Scientist: The target is Prostate and testis expressed protein 1-like, from Canidae.

Target sequence: MTEIIQCRMCHLQFPGEKCSRGRGFCIATENEVCMTGRIFKKDGTPWLTFMGCLEKCANVDKIKWSIYLVKFRCCRGYDLCNESL

Starting nanobody, numbered sequentially along the chain: QVQLVESGGGSVQAGGSLRLSCAASGKDSHFKNYGWFRQAPGKEREGVAALNDLLGSTYYADSVKGRFTVSLDNAKNTVYLQMNSLKPEDTALYYCAATNAVLFLLGRPEDWDYWGQGTQVTVSA

All structures and binding effects discussed here are computed, not measured.

Scientist: Is L54M, in the binder's CDR2, expected to raise or lower affinity?

Colleague: Expected to lower it. Methionine keeps the hydrophobic character and adds flexibility, but neither this candidate nor the starting design docks convincingly, so contacts can't explain the drop.

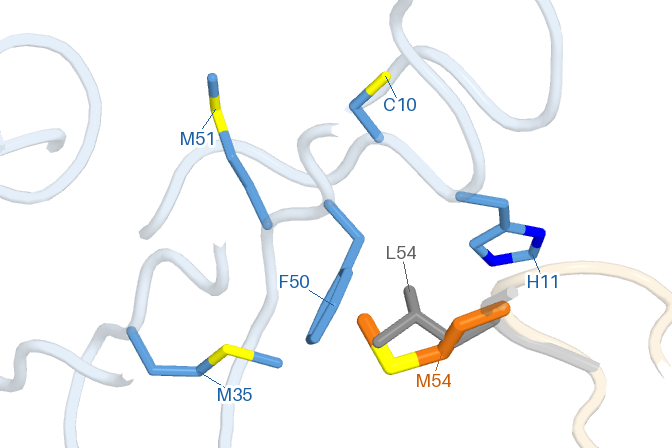
L54M with the old binder laid onto the new pose, showing the old side chain in gray, the new in orange, and target C10, H11, M35, F50 and M51 in blue. Here and below, any dashes link polar atoms that lie close in one sampled model; a bond that most other predictions lack is treated as absent in the text.

Scientist: I'm thinking about D111Y in CDR3. Worth it?

Colleague: Probably not; binding is predicted to fall. An aromatic ring replaces a negative charge, and the binder's placement stays uncertain.

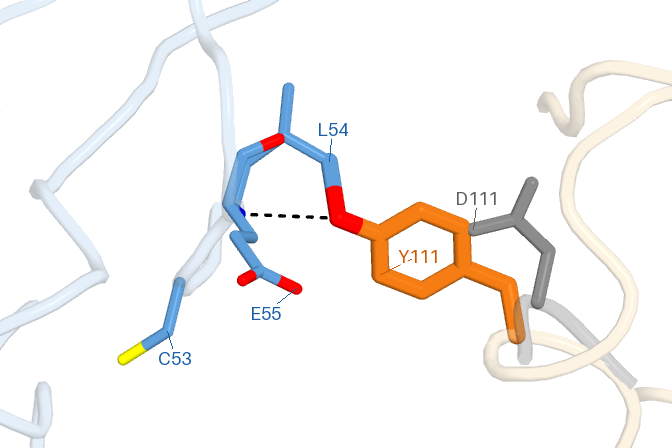
D111Y near target C53, L54 and E55, with the old binder laid onto the new pose.

Scientist: Briefly, what is the expected effect of D111T?

Colleague: It's expected to diminish binding. Small, polar threonine gives no dependable pose either, so aspartate stays.

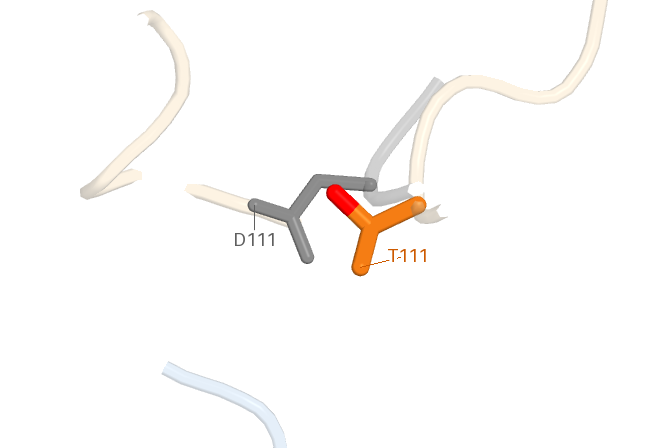
D111T with the old binder laid onto the new pose and no target residue close enough to draw.

Scientist: Is the F104H candidate going to bind worse?

Colleague: Yes, worse, by prediction. This CDR3 ring becomes smaller and more polar, but there is no reliable interface to interpret.

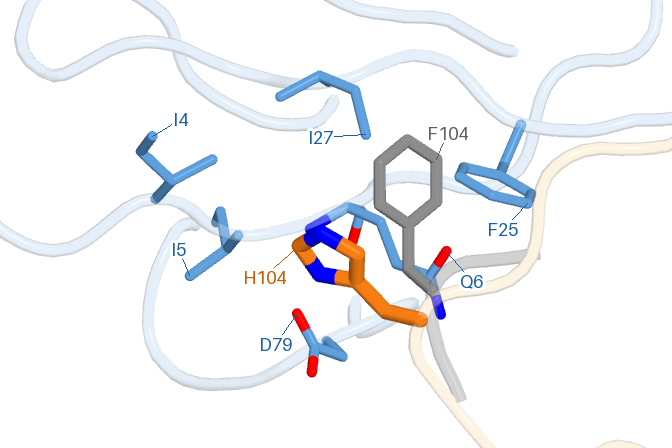
F104H near target I4, I5, Q6, F25, I27 and D79, with the old binder laid onto the new pose.

Scientist: Should L54K enhance or reduce affinity?

Colleague: It's expected to reduce it. A positive charge replaces the hydrophobic leucine, and docking remains unresolved.

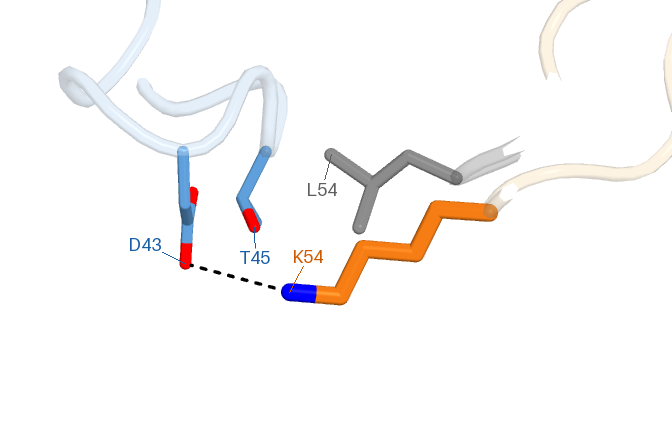
L54K near target D43 and T45, with the old binder laid onto the new pose.

Scientist: Is F104V worth making?

Colleague: Probably not; weaker binding is predicted. Valine is hydrophobic but much smaller than phenylalanine, and again no trustworthy pose shows why it loses. The starting design remains the current lead.

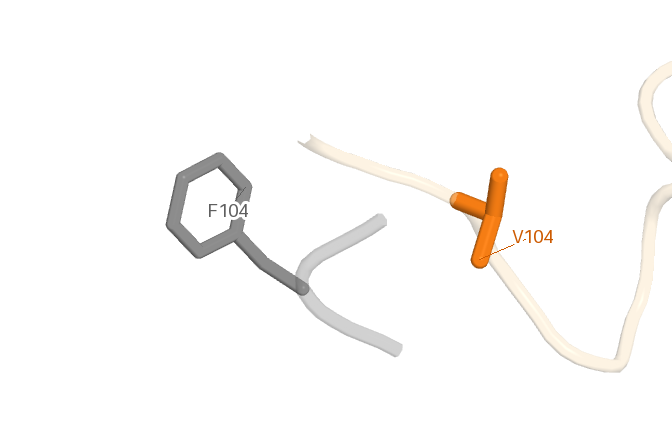
F104V with the old binder laid onto the new pose and no target residue close enough to draw.

Scientist: What effect should I expect from K32I, in CDR1?

Colleague: A large predicted gain in binding. The binder now adopts a credible pose, with I32 resting against the target's W65. A branched hydrocarbon suits tryptophan's broad ring, and it probably also avoids the cost of shielding lysine's charge from water. This becomes the current lead.

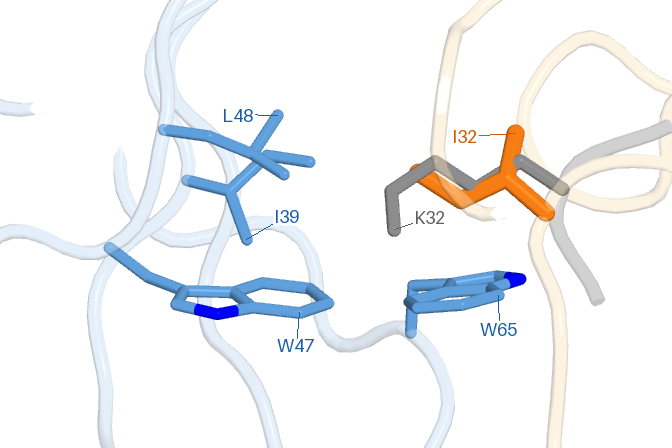
K32I with target I39, W47, L48 and W65.

Scientist: Does adding D53F in CDR2 make it bind worse?

Colleague: Yes, far worse in the prediction. The binder's D53 forms a hydrogen bond to target W65, and with phenylalanine the pose becomes unreliable. The new ring can't replace that bond and may be too bulky. So even beside tryptophan, a hydrophobic swap doesn't automatically help.

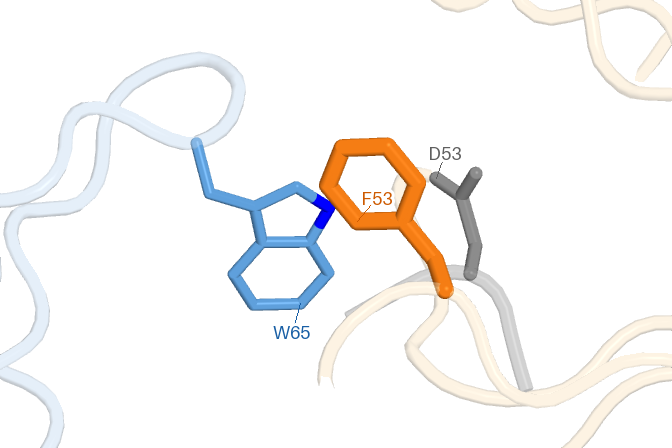
D53F with target W65.

Scientist: Is F31I, in CDR1, expected to strengthen or weaken binding?

Colleague: Expected to weaken it. Both side chains only graze target W65, and the contact changes come elsewhere. The binder's H30 gains a contact with target Y68, while its L54 loses target I39 and F72. F31 may therefore help position the neighbouring loops.

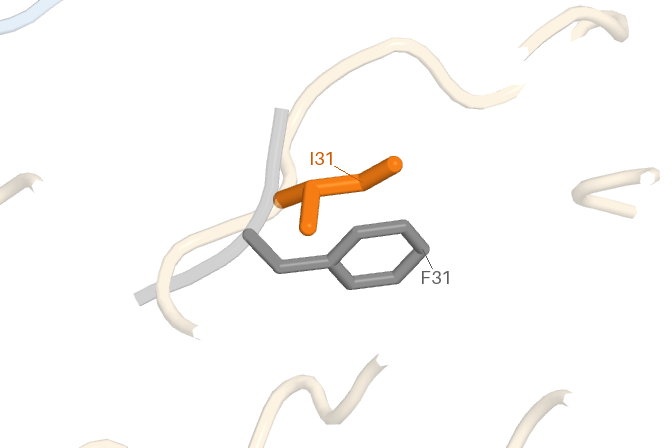
F31I, with no target residue close enough to draw.

Scientist: How about S57R in CDR2? Worth it?

Colleague: Probably, yes. A gain in binding is predicted. Serine makes no lasting contact, whereas arginine lies against the target's L54 and hydrogen-bonds to the backbone of target E55. Its long stem and polar tip seem to provide both reach and the matching chemistry. The binder's L55 also picks up target F50. The current lead is now K32I+S57R.

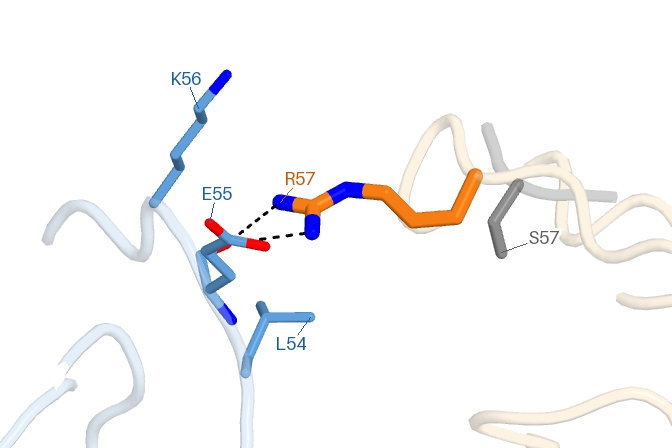
S57R with target L54, E55 and K56.

Scientist: In short, what should L54I do to binding?

Colleague: It's expected to have essentially no effect. Either isomer at binder position 54 nestles among target I39, F50, W65, V70 and F72, so this hydrophobic patch appears to accept both shapes. The binder's N100 loses contact with target W47 at no evident cost. Leucine stays.

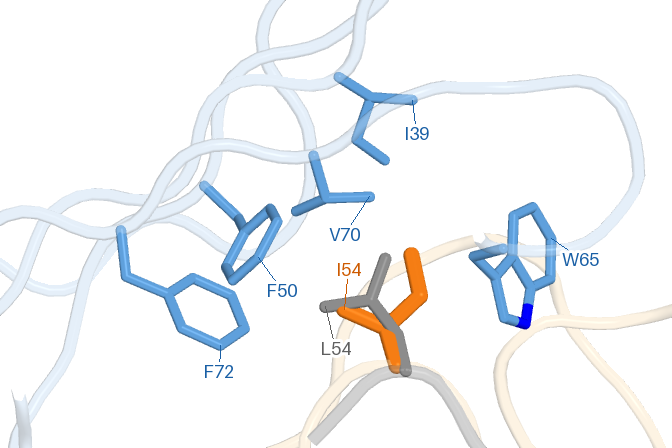
L54I with target I39, F50, W65, V70 and F72.

Scientist: Will L103I, in CDR3, bind worse?

Colleague: Yes, worse, as modelled. Leucine sits against target H11, which isoleucine only brushes, perhaps because it branches closer to the backbone. The binder's A101 gains target L12, but its L55 loses target F50. Here the shape seems to matter even when size is unchanged.

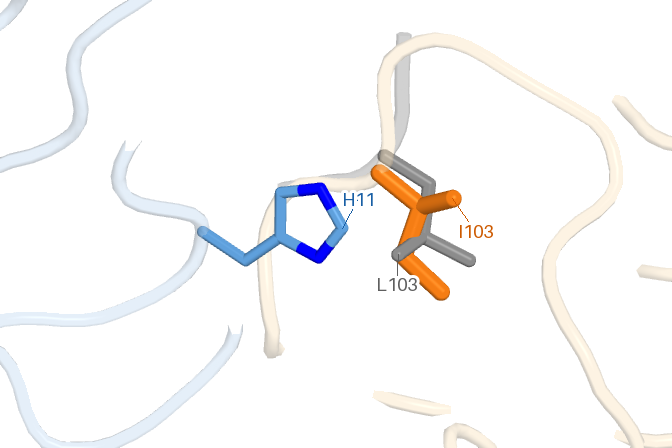
L103I with target H11.

Scientist: Is E110S, also in CDR3, expected to enhance or reduce affinity?

Colleague: Expected to do neither. Glutamate and serine both have only marginal contact with target R21, so the negative charge apparently contributes little. The current lead keeps E110.

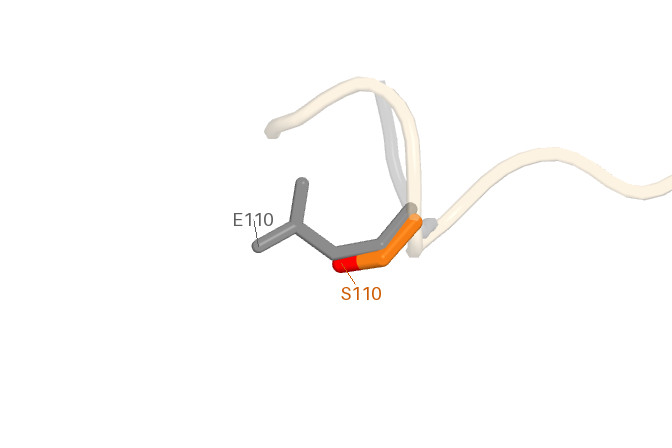
E110S, with no target residue close enough to draw.

Scientist: Would F31E be worthwhile?

Colleague: Probably not; binding is predicted to fall sharply. The binder's F31 only skims target W65, yet glutamate leaves no convincing pose. Since isoleucine also lost, the aromatic ring may support the loop's shape, with a charge being the more disruptive replacement.

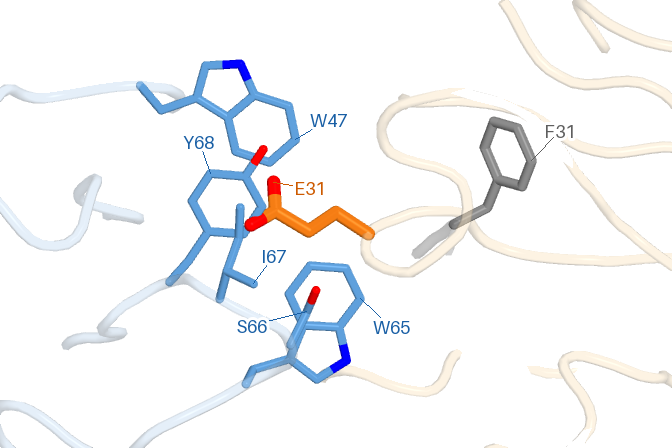
F31E laid onto the earlier design's pose, with target W47, W65, S66, I67 and Y68.

Scientist: What is the expected effect of D113G, in CDR3?

Colleague: Greatly diminished binding is expected. The binder's D113 forms a salt bridge with target R21, and glycine makes no steady contact. R21 instead finds a salt bridge with binder D111 and a backbone hydrogen bond from the binder's position 110, but these don't compensate. The placement of the charge probably matters, and glycine may also loosen the loop.

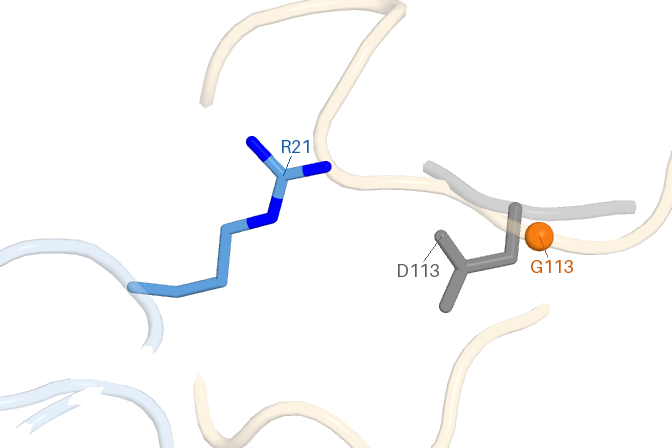
D113G with target R21.

Scientist: Is L105G, in the same loop, going to bind worse?

Colleague: No, better, according to the prediction. Neither residue holds a contact with the target, and the binder's N100 even loses target W47, so contacts don't explain the gain. Glycine might let CDR3 bend more comfortably. The current lead becomes K32I+S57R+L105G.

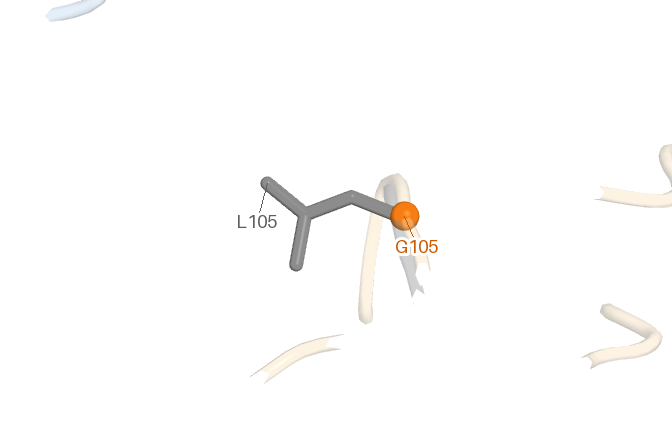
L105G, with no target residue close enough to draw.

Scientist: Should H30N, in CDR1, raise or lower affinity?

Colleague: It's expected to lower it. Histidine fits against target W65 and S66, while asparagine hardly reaches them. Both are polar, so the ring's larger surface is probably what helps.

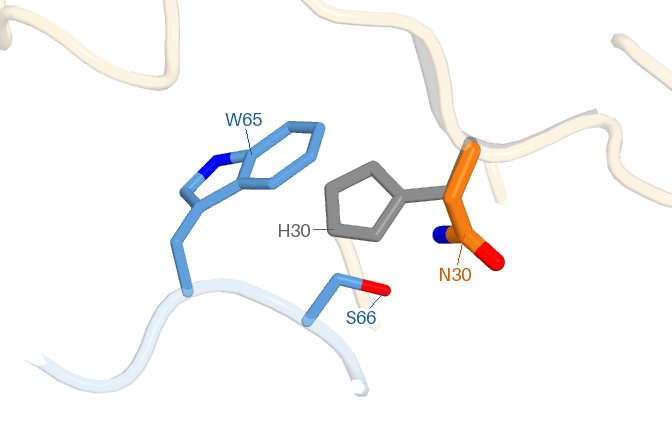
H30N with target W65 and S66.

Scientist: I'm considering E110K. Worth it?

Colleague: Not for binding; no change is expected. Lysine, like glutamate, stays at the fringe of target R21. With serine and a reversed charge both tolerated, this side chain looks peripheral. E110 stays.

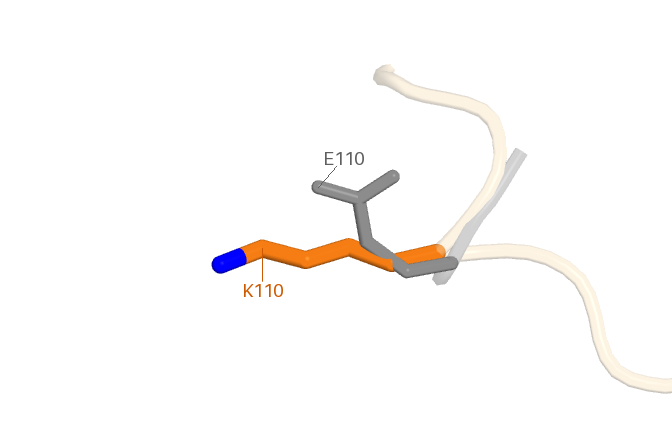
E110K, with no target residue close enough to draw.

Scientist: What should I expect from L55Y, in CDR2?

Colleague: A large predicted loss of binding. The binder's L55 fits against target F50, L54 and F72, and with tyrosine there is no longer a dependable pose. The larger ring probably crowds that spot, and its hydroxyl would be poorly suited to such nonpolar surroundings.

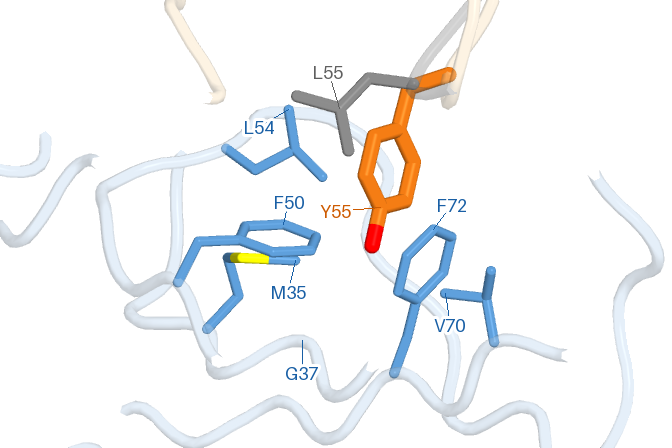
L55Y laid onto the earlier design's pose, with target M35, G37, F50, L54, V70 and F72.

Scientist: Which design comes out best overall?

Colleague: K32I+S57R+L105G. It is predicted to bind far better than the start, though confidence in its interface is only moderate.

Its sequence: QVQLVESGGGSVQAGGSLRLSCAASGKDSHFINYGWFRQAPGKEREGVAALNDLLGRTYYADSVKGRFTVSLDNAKNTVYLQMNSLKPEDTALYYCAATNAVLFGLGRPEDWDYWGQGTQVTVSA

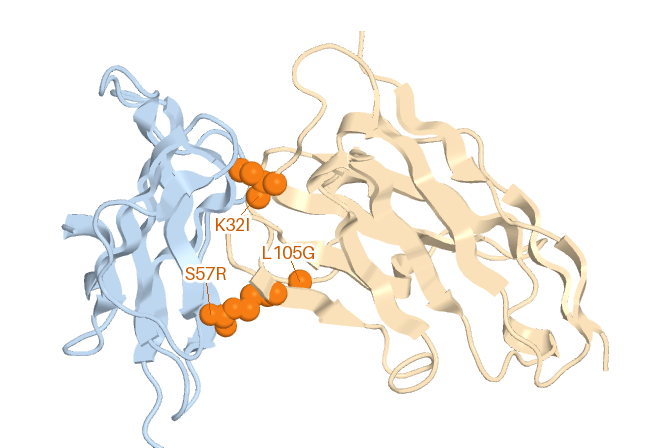
The whole final complex, with the target pale blue, the binder pale orange and the positions of K32I, S57R and L105G shown as orange spheres.

Scientist: So what does this target want from a binder?

Colleague: The predictions favor close hydrophobic packing supported by a few well-placed polar bonds. Around target W65, they favor a hydrophobic side chain at binder position 32, histidine's ring at 30 and a hydrogen-bonding aspartate at 53, with phenylalanine retained at 31. The patch around target F50 and F72 suits leucine or isoleucine at binder position 54 and leucine at 55. Arginine at 57 reaches target L54 and the E55 backbone.

In CDR3, the binder's V102 pairs backbone to backbone with target H11 and touches target F50, while L103 rests on that same histidine. Binder F104 covers target M9, M35, F50, M51 and G52, although its swaps were tried only before a credible pose existed. Target R21 takes a salt bridge from binder D113 and a backbone hydrogen bond from binder D111. Glycine is favored over leucine at 105, and 110 tolerates either charge.

The predictions argue against lysine at 32, glutamate or isoleucine at 31, aromatic bulk at 53 or 55, asparagine at 30, isoleucine at 103, and giving up the aspartate at 113.